Side-chain replacements in a minibinder against a SET domain-containing protein

Target, a SET domain-containing protein from the Parcubacteria group (possibly one domain of it): MKIYVGKSKTHGKGLLAYRDINKGETLFTIRGKKINFLIDNEKRAKIAGYNWIGWGKNTWVDPIKYGLYFNHSCGPNAAIEGRVKVVAINNIKKSTEITFDYSLNEADIFWHIKCDCGSKNCRKTIRSIQFLPPKVFNTYKKYTPKYFKQVFQKFHISKFKDFERLKVAWVGFIKRGFSV

Starting binder, 66 residues: MSEVVRRYLRRLRRESRELRRRGEPRLVSRVALRYAARVAEETGSPEEYLAFARGAEEIVEEFSGQ

Co-folded model of the target and the binder:
């Protein structure tokens, strides 16, 4: 056993290290229903998750089990490698909360949440990967799924005059046929 | 502001109230994104999409930023 659900200092429940964990260890695999939210789906009203994890273009996973409790930190100790594999990116001491940076797996340009994770470089407001500081992206890009790396490379805010230009480009991309 | 933009902003606000009432305010941005894509598709107009996007940003901040 590597991890368990326990008390989070910031979120009620979270994932905790059951033992000391070495950098590079696989912690768990994300499982859950894949959601395409741009296609109207009244059944989404029955889905209890609010911690959707970005999967790909216009898609998320509504996670079950460990994924339900996989909380954010701006100074994370885990990452999602590929699409589903959660790996330790640092050595993690027993009883430490397991976290990842939500911005690495989110491309919804309207999405943002306040953050008080307490990390040294807390961003205070976290947004999708298009707004992630380049230094943070470069630190974690080897673990970032291919789709989200492509989103950062093509749609990072620094490539646009302003947020308005990014919005136009992004909506054109996700709807197909509406180009910038 | 065009009729399409007003219609989708009204729908977004209505759905955002529902989502907050159900304890799902983080889904507000997903609905905003969906409607942005629909406004862009229905109007073919960056100007109308941007008008929607400005209103949507305010709604997302109101209903899901807290």
């Amino acid at each position: 056993m590597k991890i368990y659900v326990g008390k989070s200092k910031t979120h009620g429940k979270g994932l905790l290290a059951y033992r000391d964990i070495n950098k590079g260890e696989t912690l768990f695999t994300i499982r859950g229903k894949k959601i395409n939210f741009l296609i109207d789906n009244e059944k989404r009203a029955k889905i209890a998750g609010y911690n959707w994890i970005g999967w790909g273009k216009n898609t998320w996973v509504d996670p079950i089990k460990y994924g339900l409790y996989f909380n954010h930190s701006c100074g994370p100790n885990a990452a999602i490698e590929g699409r589903v594999k959660v790996v330790a990116i640092n050595n993690i001491k027993k009883s430490t909360e397991i976290t990842f940076d939500y911005s690495l797996n989110e491309a919804d340009i309207f999405w943002h949440i306040k953050c008080d994770c307490g990390s040294k470089n807390c961003r205070k407001t976290i947004r999708s990967i298009q707004f992630l500081p380049p230094k943070v992206f470069n630190t974690y890009k080897k673990y970032t799924p291919k789709y989200f790396k492509q989103v950062f490379q093509k749609f990072h805010i620094s490539k646009f005059k302003d947020f308005e230009r990014l919005k136009v480009a992004w909506v054109g991309f996700i709807k197909r046929g509406f180009s910038v | 502001m065009s009729e399409v933009v007003r219609r989708y902003l009204r729908r977004l606000r209505r759905e955002s109230r529902e989502l907050r009432r159900r304890g799902e305010p983080r889904l507000v941005s997903r609905v905003a994104l969906r409607y942005a894509a629909r406004v862009a598709e229905e109007t073919g107009s960056p100007e109308e999409y941007l008008a929607f996007a400005r209103g949507a940003e305010e709604i997302v901040e109101e209903f899901s930023g807290q």

The site combined target loops, bearing the aromatic Trp52, Trp60 and Phe110 and the acidic Glu106 and Asp108, with a helical stretch from Glu164 to Ile174. The binder met it with its second and third helices. All structures and binding changes described here were computed predictions, not experimental observations. Each trial made replacements in the best design so far, called the reference, and was judged against it.

1. With R54Y + E61D introduced, the predicted affinity for the target fell. In the binder's third helix, Arg54 had formed a salt bridge with target Glu164, and Glu61 a hydrogen bond with target His112. Tyrosine lacks the charge and aspartate has a shorter reach, but the variant could not be placed reliably, and neither replacement could be singled out.

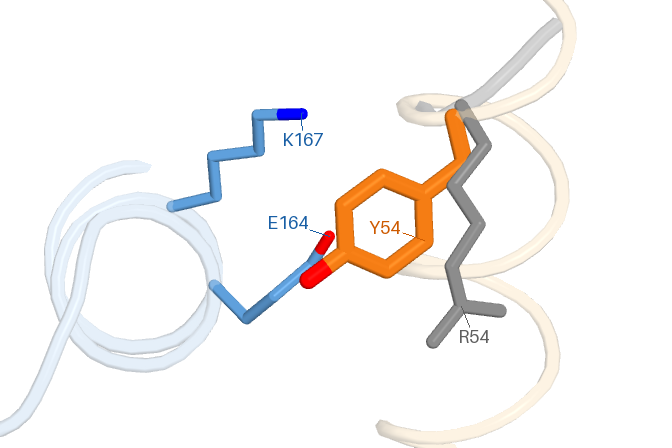
R54Y overlaid on the reference pose, with the old side chain gray, the new one orange, and target Glu164 and Lys167 blue. Here and below, any dashes link polar atoms that lie close in one sampled model; only those that persist from model to model count as bonds in the text.

2. For Y49S + R54H, the prediction was better binding. In the third helix, Tyr49 had lain against target Lys167, Val168 and Val171 and hydrogen-bonded to the Lys167 backbone; serine only grazed Val168. His54 kept contact with target Glu164 without the salt bridge. Binder Ala36 gained target Val171, while binder Ala53 lost target Phe110. Removing the bulky ring may have let the second helix settle closer, although neither replacement was tested alone. Both were carried forward.

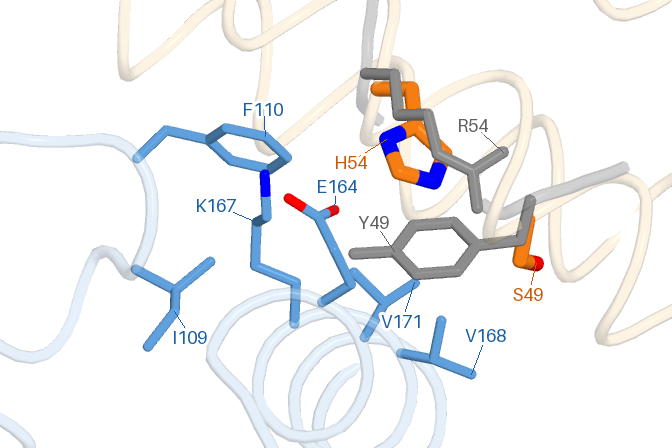
Y49S + R54H beside target Glu164, Lys167, Val168 and Val171.

3. Carrying R26W + S29H, the design was predicted to bind far more weakly than the reference. Early in the second helix, Arg26 had rested against target Tyr50 and Ile113, while Ser29 had hydrogen-bonded to target Asp108 beside Phe110 and Trp111. No dependable pose emerged. Histidine may have been too large for the serine's niche, but the tryptophan could also have been responsible.

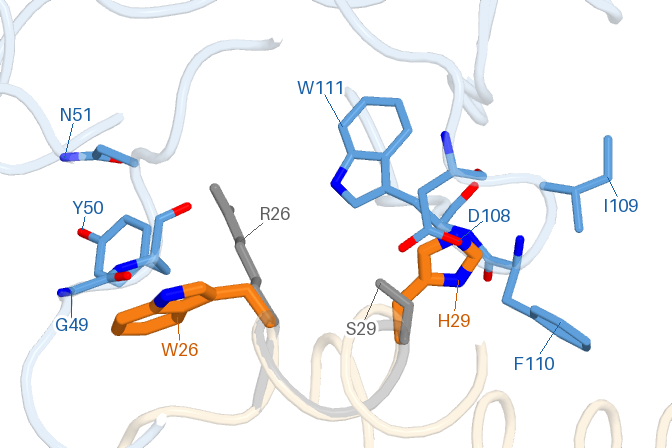
R26W + S29H overlaid on the reference pose, near target Tyr50, Asp108, Phe110 and Trp111.

4. With L33Y + Y35F in the second helix, the computed affinity dropped. Leu33 had touched target Asp108, Phe110 and Ile174. Tyrosine added target Leu38, Trp60 and Trp170 and a hydrogen bond to Asn58, but lost Phe110. Binder position 35 gave up a marginal contact with target Glu42. Elsewhere, binder Arg34 formed a salt bridge with that glutamate and binder Gly23 a backbone hydrogen bond with target Tyr50, while binder Arg22 approached the like charge of target Lys46. Additional contacts thus did not ensure a better design.

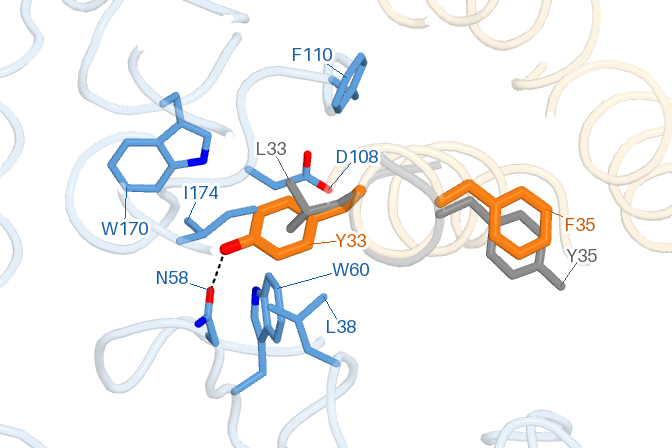
L33Y + Y35F with target Leu38, Asn58, Trp60, Phe110 and Ile174.

5. For E57W, the modelled outcome was worse binding. Glu57, in the third helix, had formed salt bridges with target Arg127 and Lys167 and touched Phe163. Tryptophan lay against target Phe110, Arg127 and Phe163, and binder His54 lost target Glu164. Aromatic surface apparently did not repay the loss of a negative charge between two basic residues.

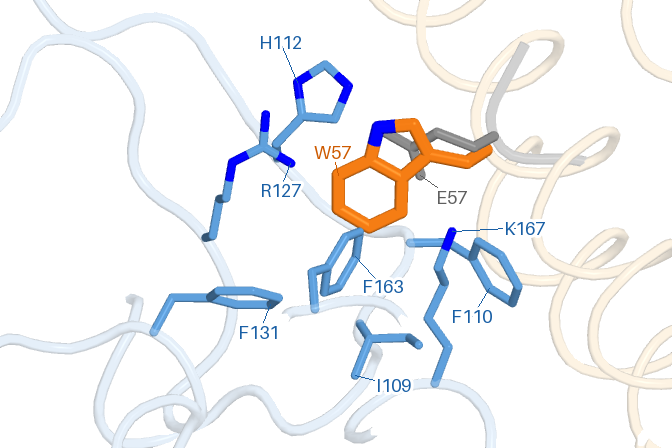
E57W among target Phe110, Arg127, Phe163 and Lys167.

6. Carrying E41P, the binder was expected to be weaker than the reference. Glu41, late in the second helix, had only brushed target Lys175. Proline made no lasting contact, and binder Arg26 lost target Ile113. Because proline lacks the amide hydrogen used in helical bonding, a disturbed helix seemed a likelier cause than the loss of so light a contact at position 41.

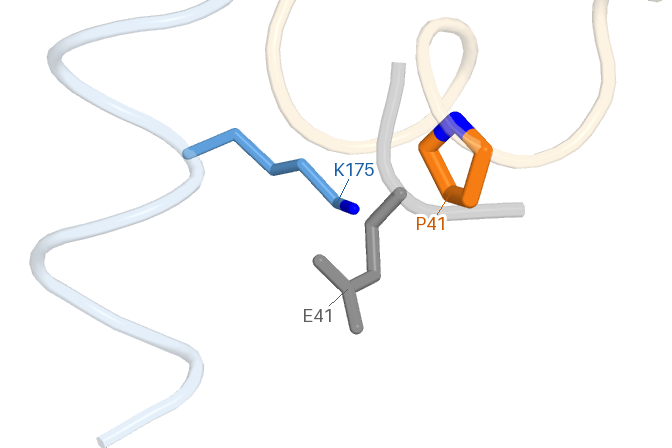
E41P near target Lys175.

7. With R30F + L50W introduced, the predicted affinity fell sharply. Arg30, in the second helix, had formed salt bridges with target Glu106 and Asp108 while lying against Phe37, Trp52 and Trp60. Leu50, in the third, had met target Glu164 and Val168. The variant's position was uncertain. Phenylalanine cannot pair with acids, and tryptophan may have crowded the target helix, but the two effects could not be separated.

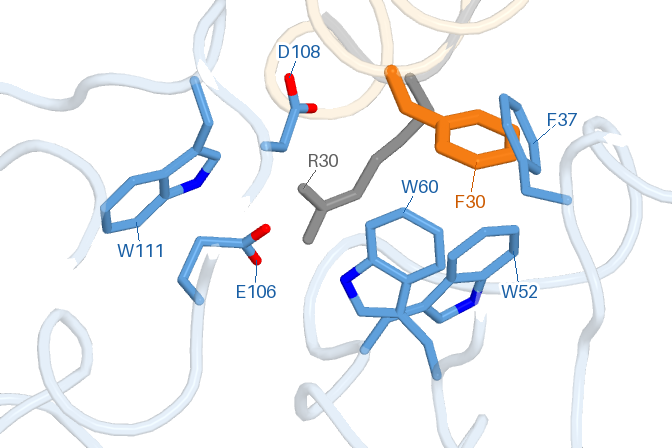
R30F overlaid on the reference pose, among target Trp52, Trp60, Glu106 and Asp108.

8. For E15R + R30V, the prediction was far worse binding. Glu15, in the first helix, had sat near the like-charged target Glu42, so arginine there might have relieved a repulsion. Valine, however, offered neither the reach nor the charge of binder Arg30, and no trustworthy pose was found. Two large setbacks sharing the loss of Arg30 suggested its importance without isolating it.

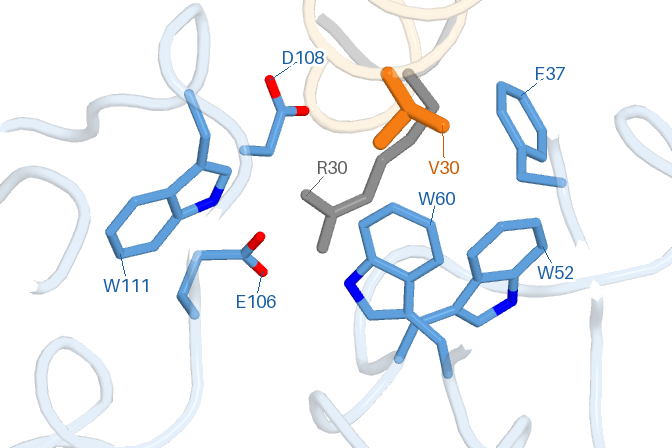
R30V overlaid on the reference pose, near target Phe37, Trp60, Glu106 and Asp108.

9. Carrying L33R, the design was modelled as a far weaker binder. Leucine's contacts with target Asp108, Phe110 and Ile174 gave way to no well-defined arrangement. Although that aspartate offered a possible partner, burying a charge beside two hydrophobic side chains probably cost too much.

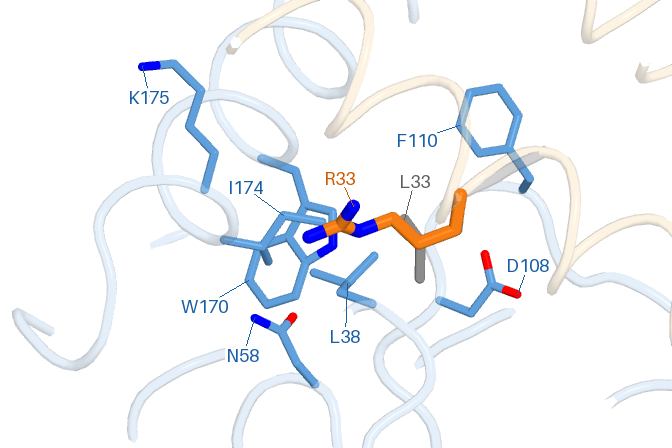
L33R overlaid on the reference pose, near target Asp108, Phe110 and Ile174.

10. With L33E introduced, the computed affinity fell steeply. The same leucine contacts were at stake, and again the binder could not be located with confidence. Glutamate may also have repelled target Asp108, but the poor showing of both charges pointed to a need for nonpolar character here.

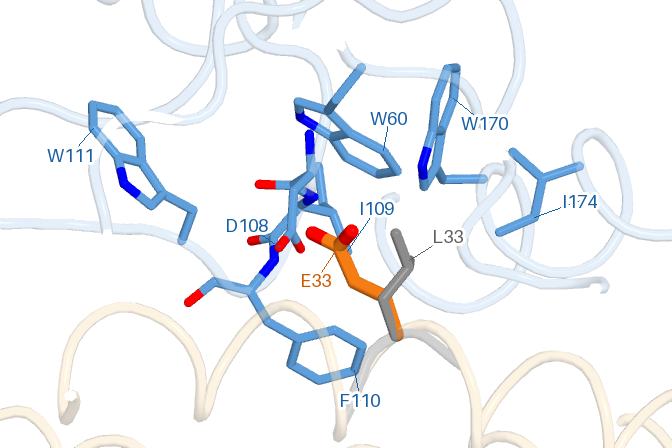
L33E overlaid on the reference pose, near target Trp60, Asp108, Phe110 and Ile174.

11. For L33F, the computed verdict was worse binding. Phenylalanine kept target Asp108 and Ile174 and reached Asn58 and Trp60 but, like tyrosine, lost Phe110. Binder Arg26 also lost target Ile113. A ring was tolerated better than a charge, yet leucine's smaller, branched shape appeared to fit best.

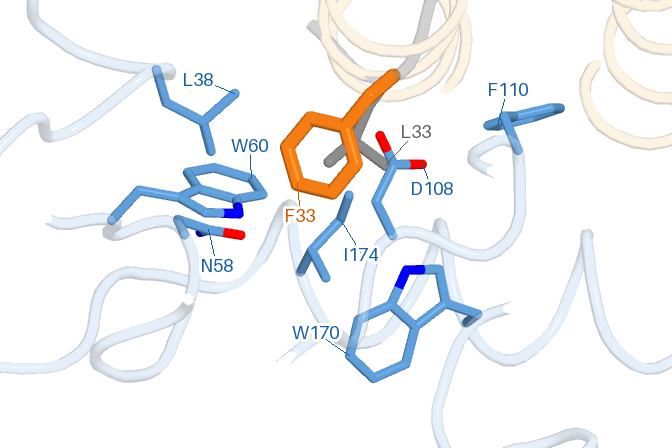
L33F among target Asn58, Trp60, Asp108, Phe110 and Ile174.

12. Carrying E24K, the binder was predicted to be far stronger than the reference. Glu24, in the loop before the second helix, had scarcely reached target Ala48. Lysine hydrogen-bonded to the backbone of target Ala45 and Ala48 and lay against Tyr50. Its amino group plausibly suited the carbonyl oxygens exposed at the end of a target helix, to which a carboxylate cannot donate hydrogen bonds. The gain came despite lost contacts of binder Arg34 and His54 with target Glu42 and Glu164, respectively. E24K was carried forward.

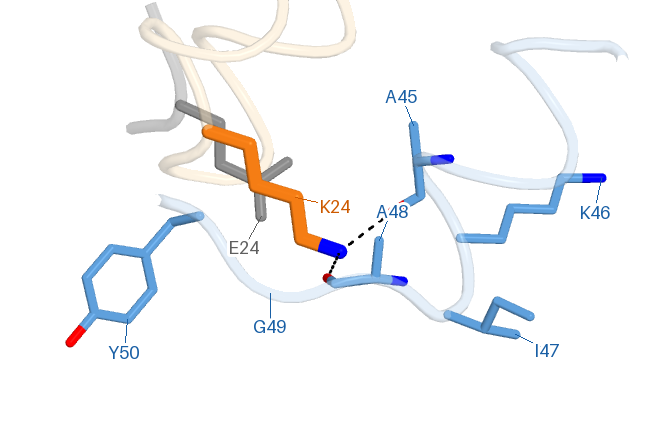
E24K beside target Ala45, Ala48 and Tyr50.

13. With G44K + E57W introduced, the predicted affinity declined. Binder position 44, in a loop, had no persistent target contact before or after. Trp57 exchanged the salt bridge to target Arg127 for packing against Phe110, Arg127 and Phe163. New contacts of binder Ala37 with target Phe178 and binder Glu61 with target His112 apparently did not compensate.

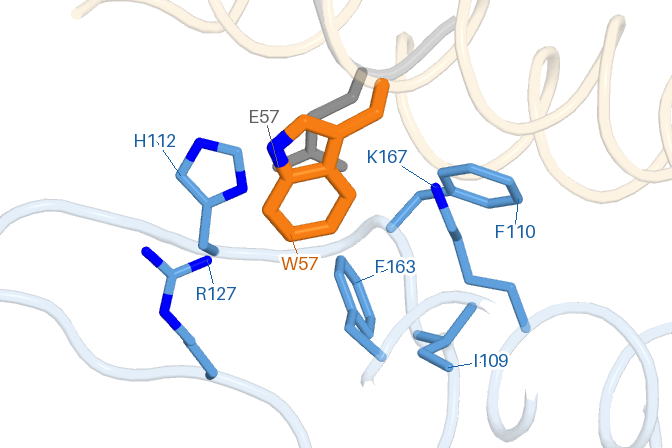
E57W near target Phe110, His112, Arg127 and Phe163.

14. For S29N + A53G, the modelled outcome was far worse binding. Binder Ser29 had hydrogen-bonded to target Asp108, and Ala53, in the third helix, had touched target Phe110 and Lys167. The variant had no convincing placement. Asparagine may have overfilled the serine's space, while glycine removed a methyl group and may have loosened the helix; either could have sufficed.

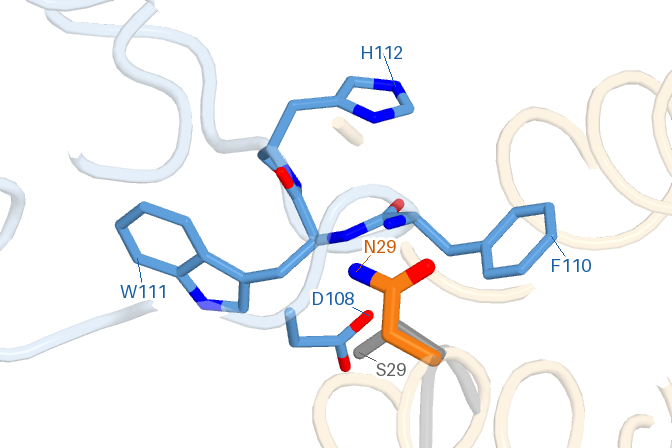
S29N overlaid on the reference pose, beside target Asp108, Phe110 and Trp111.

15. Carrying E41R, the design was expected to bind about as well as the reference. Binder Glu41 had leaned on target Phe178, whereas arginine lay along target Lys175 and hydrogen-bonded to its backbone. One peripheral contact seemed to substitute for another, whichever the charge. The replacement was not kept.

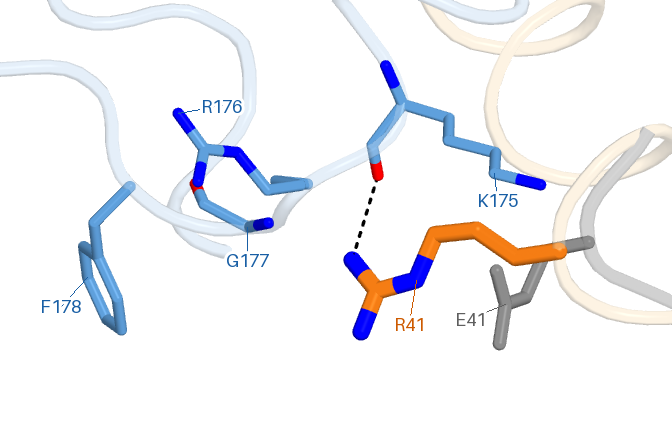
E41R beside target Lys175 and Phe178.

16. With E57W introduced alone into the reference bearing Lys24, the computed affinity fell greatly. Tryptophan again met target Phe110, Arg127 and Phe163 at the expense of the Arg127 salt bridge, reinforcing the case for an acid here. The milder loss in trial 13 suggested that G44K had offset some of the harm, though the contacts did not establish how.

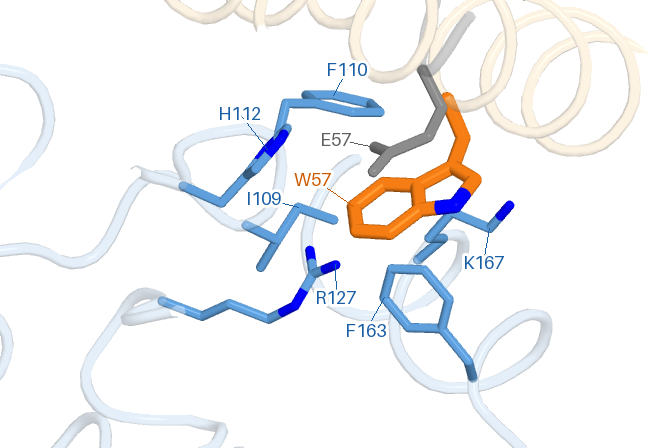
E57W with target Phe110, Arg127, Phe163 and Lys167.

17. For K24W + A32Y, the prediction was far worse binding. Tryptophan removed the amino group that had bonded to the backbone of target Ala45 and Ala48. Tyrosine put a large ring where Ala32, in the second helix, had sat against target Phe110. No reliable pose resulted, and both lost hydrogen bonds and crowding remained plausible causes.

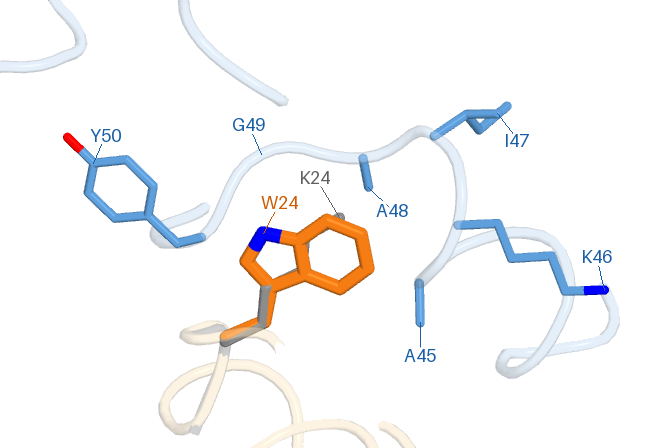
K24W overlaid on the reference pose, near target Ala45, Ala48 and Tyr50.

The best design carried E24K + Y49S + R54H and was predicted to bind far better than the starting binder, through a confidently modelled interface.

Final sequence: MSEVVRRYLRRLRRESRELRRRGKPRLVSRVALRYAARVAEETGSPEESLAFAHGAEEIVEEFSGQ

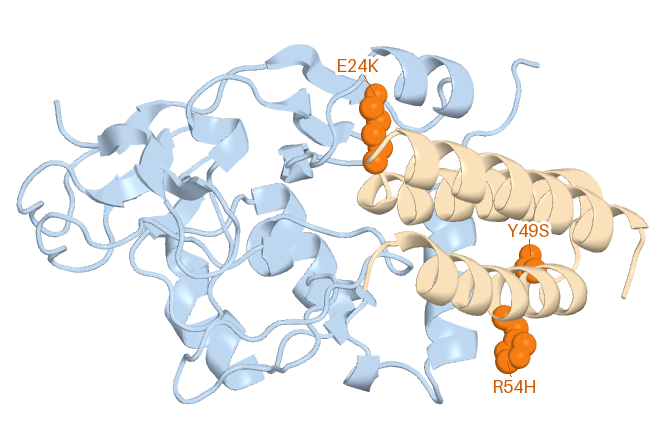
The final complex, with the target pale blue, the binder pale orange, and the side chains changed by E24K + Y49S + R54H as orange spheres.

The predictions favored an interface built on the binder's second helix. It placed a small hydrogen-bonding Ser29 at target Asp108, a long, positive Arg30 between target Glu106, Asp108 and the nearby tryptophans, and an aliphatic Leu33 against target Phe110 and Ile174. Binder alanines 32, 36, 53 and 56 completed the seat for target Phe110. The evidence for Leu33 was direct, whereas that for Ser29 and Arg30 came from paired replacements.

Around this center, the predictions favored lysine at binder position 24, reaching the target backbone at Ala45 and Ala48, and glutamate at 57, paired with target Arg127. Binder Ser49 and His54 were favored as a pair, and position 41 accepted either glutamate or arginine. The changes to avoid were a charge or ring at 33, tryptophan at 57, proline at 41 and, less certainly, the loss of Arg30 or added bulk at 29 and 32. On this target, matching shape and polar partners counted for more in the predictions than adding aromatic surface.